The target is an ArsR/SmtB family metalloregulator from Ectobacillus ponti: MMEEYYAAEIQYVEGADILKALGHPIRLHLVNLLLKEGKANVKTLHTKLDLPQSTVSLHLAKLRYHNLVKGTRSGLEMYYEIADERISKIIKSIG

The starting binder is an antibody Fv, numbered sequentially along each chain: VH: QVQLQESGPGLVKPSQTLSLTCTVSGGSLTDDGSYWSWIRQPPGKGLEWIGVIDYEGTIIYSPSLKSRVSISWDTSKNQFSLKLSSVTPADTAVYYCARGLHTGGAYYFDYWGQGTMVTVSS VL: QSALTQPPSVSGTPGQSVTISCAGANNDVGAVKYVSWYQQLPGTAPKLMIYKVKTRASGIPDRFSGSKSGNTASLTISGLQAEDEADYYCASAEKILRIVFGTGTKLTVL

The predicted pose of the binder on its target:
């Protein structure tokens, strides 16, 4: 009972954190673009979204903090991709 | 309930930097879904949106002004500020700060400051 | 320039209905999807009248109504009163967090 109660409560905390991290229009747009592209660097993301690079970096950092995206260095570039498989289901549900 | 008040110099010389502060009361700059804008109106002309800082610190500028404009905030003082560099007489206007909200995909400004006139003249 | 186009002026007599248009560019589908309307009395700050095309702000009488058709939003003022004489602006988002105001319309009550 105690372990099951803790597991259920942690699931609500995790779910709330995921939804809060997605709760910004720019972050939803970024996530949708990353789902489409597979991997992308900030140059590609800010160009396709027509947003300042600093704005894209701000919102990528928020997604990365919640483990929704991950960064991988390839040469001099940092590439981002979706790191949580639940994201595609969430986006389809609201789209 | 929410009140906004613009403050700053009313006269600025050409080539200098115009600097304004908006002090907010009755609400917080970080209230979810809120965004905080600067808007100007030259005498006898229409409203021109300058830029925004939102509740998470996201900053977007008008494309026509982005090379000269800077918006910042101090959340501990509940204030946000506008700087417009290299001003000319064409920057003479009433400057407003305004609170915006978004609901269901719509953006709208529900609270406005009274406005402050800034004249750019030698 | 990414302004929404409004007529420079409209006029009416007390008791009439008048309509102010707000048109997006021809190929800007959705330019008026979520329009808001502001009244600016002489010497004052703008005041929110309508948002989300047709939702009245708190305290706004129902003789102010909003609508859209195609790429044009409209503000209709029925039962026109002398105090309705003002400048009227529409506004909409052209991108996330990027707002554009209409060109403005002066309403004269004859």
């Amino acid at each position: 009972m105690m372990e099951e109660y803790y597991a259920a409560e942690i699931q609500y905390v995790e779910g709330a954190d995921i939804l809060k991290a997605l709760g910004h229009p720019i972050r939803l747009h970024l996530v949708n673009l990353l789902l489409k592209e597979g991997k992308a660097n900030v140059k590609t993301l800010h160009t396709k979204l027509d947003l300042p690079q600093s704005t894209v970096s701000l919102h990528l950092a928020k997604l990365r903090y919640h483990n929704l995206v991950k960064g991988t260095r390839s040469g001099l570039e940092m590439y981002y991709e979706i790191a949580d498989e639940r994201i595609s289901k969430i986006i389809k549900s609201i789209g | 309930q929410v009140q906004l008040q613009e403050s700053g110099p009313g006269l600025v010389k050409p080539s200098q930097t115009l600097s304004l502060t908006c002090t907010v009361s009755g609400g917080s700059l970080t209230d979810d879904g809120s965004y905080w804008s600067w808007i100007r109106q030259p005498p006898g002309k229409g409203l021109e949106w300058i830029g925004v800082i939102d509740y998470e610190g996201t900053i977007i500028y008008s494309p026509s002004l982005k090379s000269r404009v800077s918006i910042s905030w101090d959340t501990s003082k509940n204030q946000f500020s506008l700087k417009l560099s290299s001003v000319t007489p064409a920057d003479t206007a009433v400057y407003y700060c305004a609170r915006g909200l978004h609901t269901g995909g719509a953006y709208y400004f529900d609270y406005w400051g009274q406005g402050t006139m800034v004249t750019v003249s030698s | 320039q990414s302004a929404l186009t409004q007529p420079p002026s409209v006029s009416g007599t007390p008791g009439q209905s008048v309509t102010i248009s707000c048109a997006g560019a021809n190929n800007d589908v959705g330019a008026v999807k979520y329009v808001s309307w502001y009244q600016q009395l002489p010497g004052t700050a703008p005041k929110l009248m309508i948002y989300k095309v047709k939702t009245r702000a708190s305290g706004i009488p129902d003789r102010f109504s909003g609508s859209k058709s195609g790429n044009t939003a409209s503000l209709t003022i029925s039962g026109l009163q002398a105090e309705d004489e003002a400048d009227y602006y529409c506004a909409s988002a052209e991108k996330i967090l990027r707002i554009v105001f209409g060109t403005g319309t002066k309403l004269t009550v004859l």

The target site spans helix residues Pro25, Ile26, Arg27, His29, Leu49, Thr55, Leu58, His59 and Lys62, and loop residues Gly23, His24, Asp50, Leu51 and Pro52. All structures and binding outcomes here are computed, and none has been tested by experiment.

Binder residues are marked heavy or light, and unmarked residues belong to the target. Each mutant is compared with the reference, the best design so far.

## Heavy position 58

What does heavy Thr58Ser do to a CDR-H2 residue that hydrogen-bonds to His59?

The mutant comes out ahead in the prediction and becomes the reference. Serine keeps the bond, and heavy Lys66, in the framework, gains a salt bridge with Asp50. Shedding a methyl group while keeping the hydroxyl may let the loop settle more comfortably.

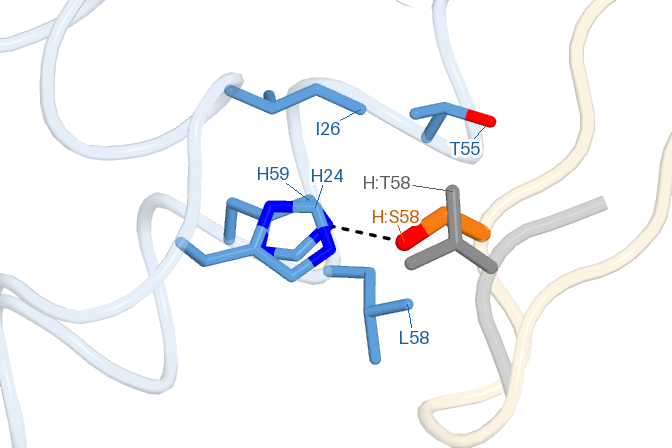
Heavy Thr58Ser near His24, Ile26, Thr55, Leu58 and His59, with the old side chain gray, the new one orange and target residues blue. Throughout, dashed lines are the polar contacts of just the one model drawn; the text follows the consensus of the predictions, so the two can differ.

## Heavy position 55

Heavy Tyr55, in CDR-H2, rests against His24. How does heavy Tyr55His fare?

Predicted affinity is about the same, so the tyrosine stays. The smaller ring makes no lasting target contact, which suggests that the lost packing contributes little.

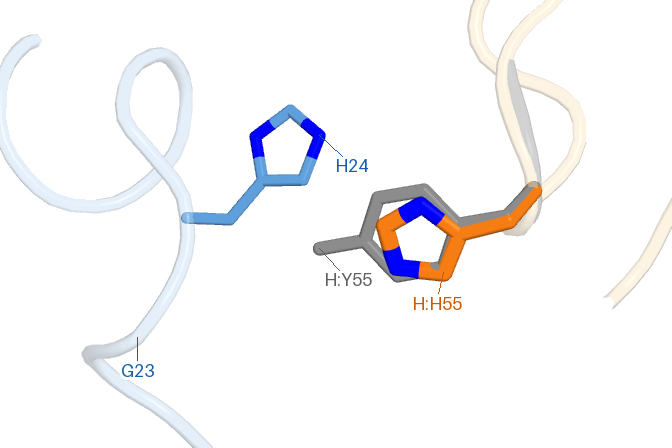
Heavy Tyr55His beside Gly23 and His24.

## Heavy 59 and light 98

What follows from heavy Ile59Glu + light Arg98Gly? Heavy Ile59 hydrogen-bonds through its backbone to Thr55, and light Arg98, in CDR-L3, forms a salt bridge with Asp50.

The pair is predicted to destabilize the complex and is dropped. Glutamate retains the backbone bond, while glycine loses touch with the target. The missing salt bridge is a plausible cause, but neither edit is tried alone.

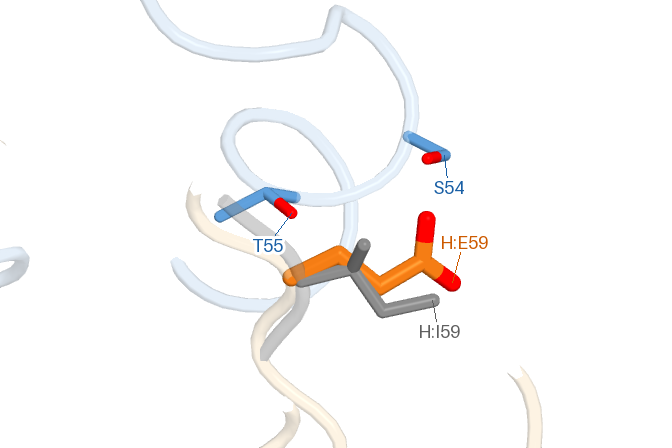
Heavy Ile59Glu near Ser54 and Thr55.

## Light position 96

Light Ile96, in CDR-L3, lies against Ile26 and His29. What comes of light Ile96Leu?

The prediction is essentially level, and the reference stands. Leucine holds those contacts and also reaches Leu49 and Leu51. Either isomer seems to suit this largely nonpolar patch, and wider contact brings no evident benefit here.

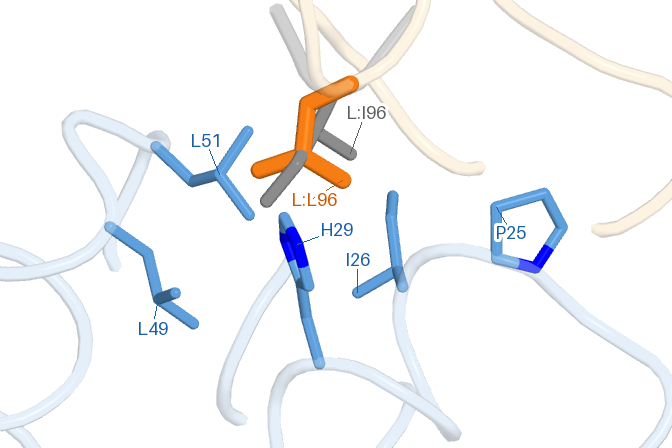
Light Ile96Leu among Pro25, Ile26, His29, Leu49 and Leu51.

## Heavy position 57

Heavy Gly57, in CDR-H2, only grazes Leu58. What is the effect of heavy Gly57Phe?

The model finds the mutant about as likely to bind, and it is not kept. Phenylalanine also just brushes Leu58, though heavy Glu56 now leans on His24. The ring apparently has room but little to grip.

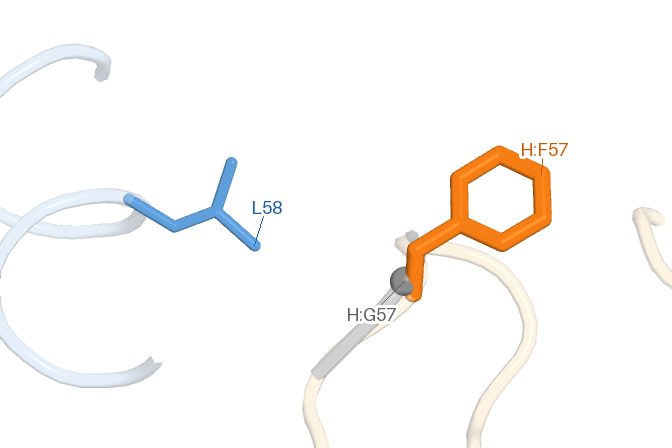
Heavy Gly57Phe beside Leu58.

## Light position 95

What happens with light Lys95Asn, at a CDR-L3 position with no stable target contact?

Predicted affinity holds steady, and the lysine remains. Asparagine skims His29, and light Arg98 gains a hydrogen bond to the backbone of Leu49. These additions seem too marginal to matter.

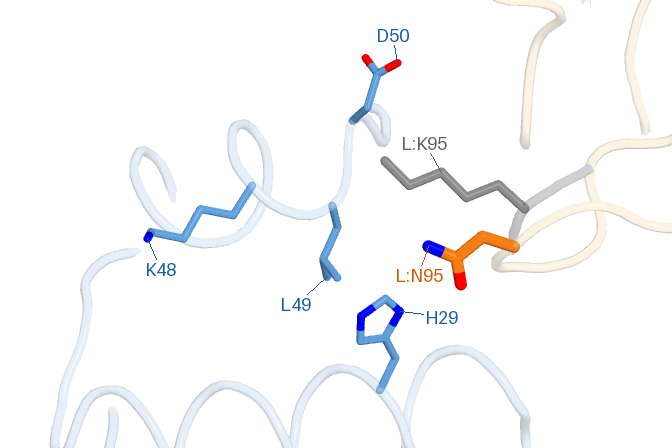
Light Lys95Asn near His29, Lys48, Leu49 and Asp50.

## Heavy position 102

Heavy His102, in CDR-H3, makes glancing contact with Pro25. Where does heavy His102Phe leave the design?

It is expected to bind about as well, so the reference is unchanged. Aromatic rings can pack well on proline, but phenylalanine meets Pro25 just as faintly, perhaps sitting too far away to profit.

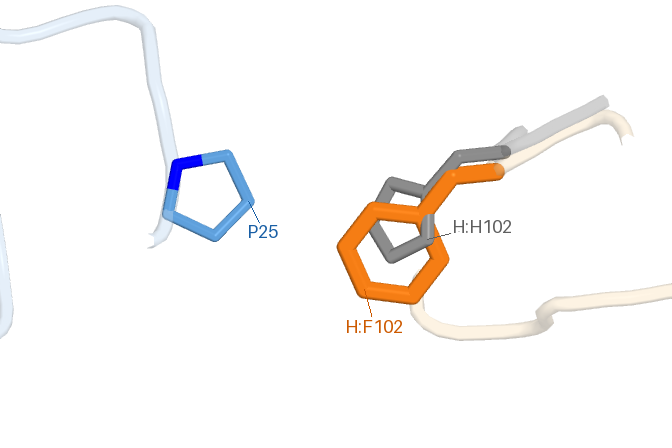
Heavy His102Phe beside Pro25.

## Back to heavy 58

How does the model judge heavy Ser58Tyr, which replaces the serine bonded to His59?

The mutant is far less likely to bind, by the model, and is discarded. No reliable binding arrangement emerges, so its contacts cannot be read. Serine, threonine and tyrosine all carry a hydroxyl, which points to size: a large ring probably does not fit here.

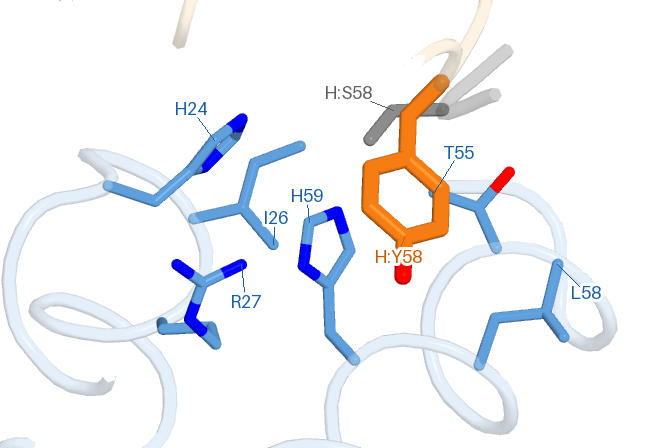
Heavy Ser58Tyr with His24, Ile26, Arg27, Thr55, Leu58 and His59.

## Heavy position 61

Heavy Tyr61, in CDR-H2, sits against Pro52. What does heavy Tyr61Val bring?

Predicted affinity falls, and the tyrosine is retained. Valine has no persistent contact with the target. It is probably too short to replace the broad face that an aromatic ring offers a proline.

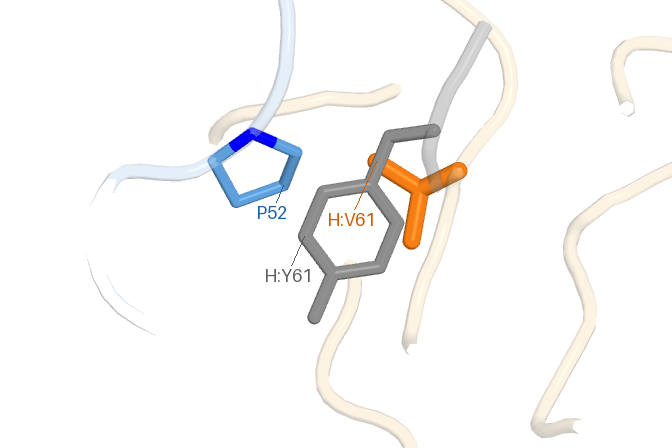
Heavy Tyr61Val beside Pro52.

## Back to heavy 57

What about heavy Gly57Ser, at the glycine that lightly touches Leu58?

The mutant ties with the reference in the prediction and is set aside. Serine likewise grazes Leu58, while heavy Glu56 stops packing against Lys62. With glycine, serine and phenylalanine all comparable, the position looks permissive.

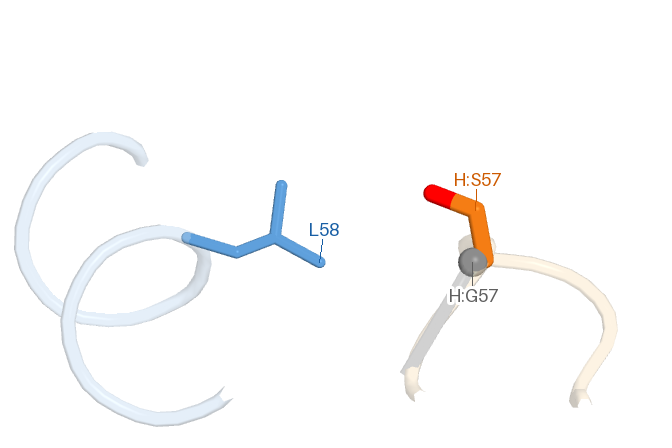
Heavy Gly57Ser beside Leu58.

## Back to light 95

Light Lys95 has no regular partner on the target. How does light Lys95Gln compare?

No real change in affinity is predicted, and the edit is not adopted. Glutamine finds no partner either. As with asparagine, removing this positive charge appears to cost nothing.

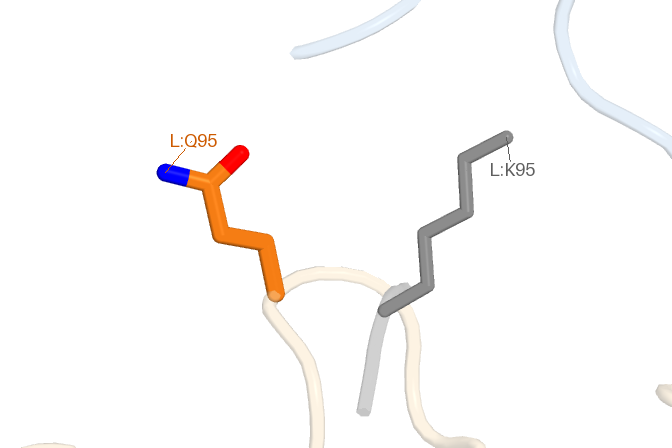
Light Lys95Gln, with the old binder overlaid on the new pose and no target residue near enough to draw.

## Heavy position 56

Heavy Glu56, in CDR-H2, forms salt bridges with Arg27 and Lys62 and packs against the latter. What results from heavy Glu56Lys?

This mutant is expected to be a much weaker binder and goes no further. The model cannot place it on the target with confidence. Reversing the charge beside these basic residues probably turns attraction into repulsion.

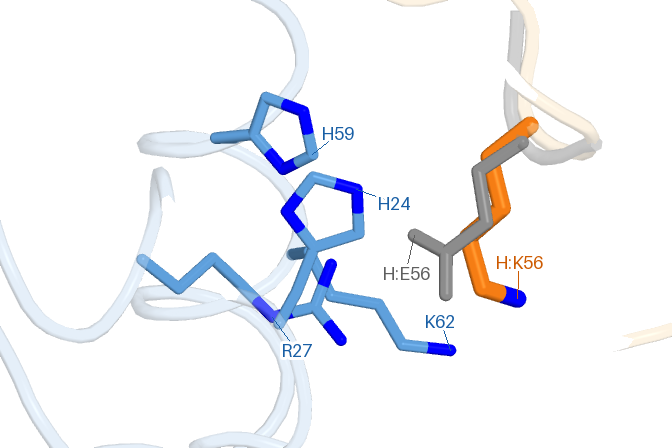
Heavy Glu56Lys with His24, Arg27, His59 and Lys62.

## Heavy position 60

What does heavy Ile60Val do where CDR-H2 presses on Ile26 and Leu51?

The edit is predicted to stabilize the complex, and this mutant takes over as the reference. Valine keeps the contact with Leu51 but loses Ile26. The contacts alone do not explain the gain, though a shorter nonpolar side chain may ease crowding.

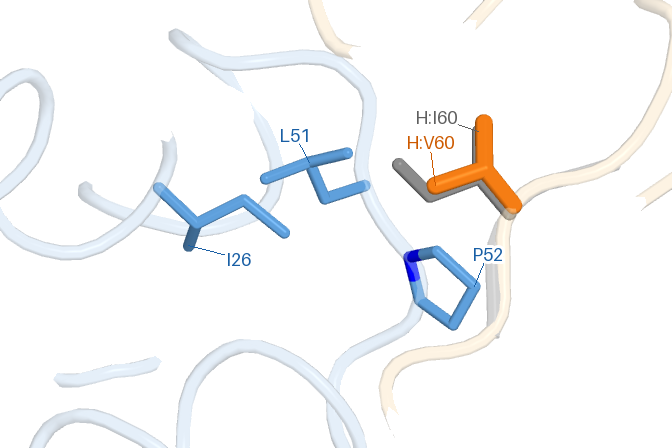
Heavy Ile60Val near Ile26, Leu51 and Pro52.

## Heavy 102 and light 96

In the current reference, heavy His102 has no stable target contact, and light Ile96 lies against Ile26, His29, Leu49 and Leu51. What comes of heavy His102Met + light Ile96Leu?

Predicted affinity rises, and both edits enter the reference. Methionine brushes Pro25, leucine keeps the same partners, and light Lys95 now packs against His29. The nonpolar surfaces may fit together better. The leucine alone made no difference in an earlier reference and the methionine is never tried alone, so neither can take the credit.

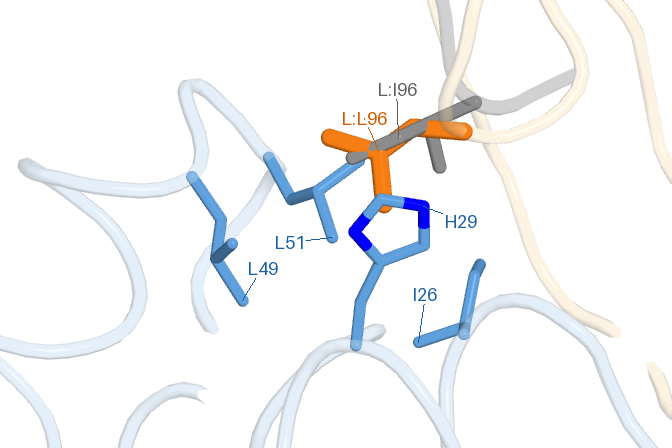
Light Ile96Leu among Ile26, His29, Leu49 and Leu51.

## Light position 94

Light Glu94, in CDR-L3, makes no lasting contact with the target. What is the result of light Glu94Leu?

The prediction hardly moves, and the glutamate stays. Leucine also remains clear of the target, which probably explains why swapping an acid for a nonpolar side chain matters so little.

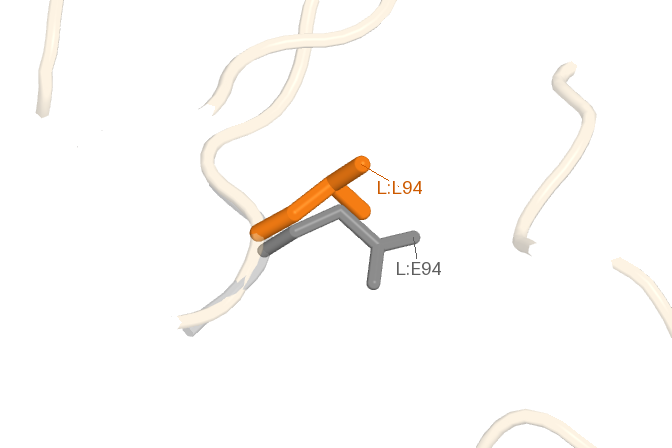
Light Glu94Leu, with no target residue close enough to show.

## The final design

The best design carries heavy Thr58Ser + heavy Ile60Val + heavy His102Met + light Ile96Leu. It comes out far ahead of the start in the prediction, with a confidently modelled interface.

Its sequence is: VH: QVQLQESGPGLVKPSQTLSLTCTVSGGSLTDDGSYWSWIRQPPGKGLEWIGVIDYEGSIVYSPSLKSRVSISWDTSKNQFSLKLSSVTPADTAVYYCARGLMTGGAYYFDYWGQGTMVTVSS VL: QSALTQPPSVSGTPGQSVTISCAGANNDVGAVKYVSWYQQLPGTAPKLMIYKVKTRASGIPDRFSGSKSGNTASLTISGLQAEDEADYYCASAEKLLRIVFGTGTKLTVL

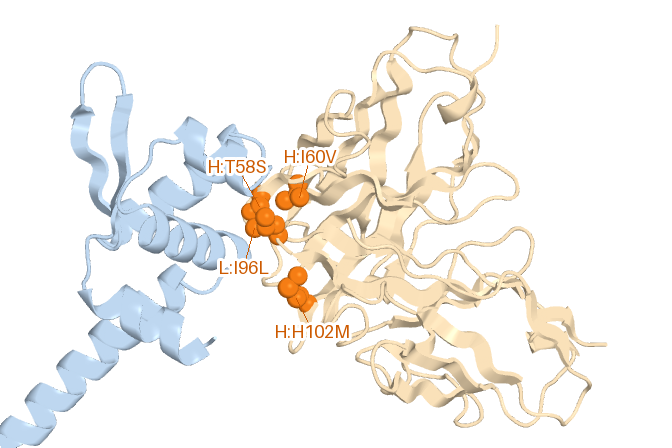
The whole final complex, with the target pale blue, the binder pale orange and side chains that differ from the start as orange spheres.

## What the target wants

The predictions favor an interface carried by CDR-H2 and CDR-L3. In CDR-H2, they favor an acid at heavy 56 facing Arg27 and Lys62, a small hydroxyl side chain at heavy 58 for His59, a compact nonpolar residue at heavy 60 against Leu51, and an aromatic ring at heavy 61 on Pro52. Heavy Asp54 and the backbone of heavy Ile59 add hydrogen bonds to His24 and Thr55.

In CDR-L3, light Leu96 and light Leu97 cover the largely nonpolar patch around Ile26, with light Leu96 favored in company with heavy Met102. Light Arg98 and heavy Lys66 supply positive charge to Asp50. Heavy 55 and 57 and light 94 and 95 tolerate the edits tried.

The predictions argue most strongly against a positive charge at heavy 56 or a bulky ring at heavy 58. They also disfavor trimming heavy Tyr61 to valine, and losing light Arg98 while placing an acid at heavy 59.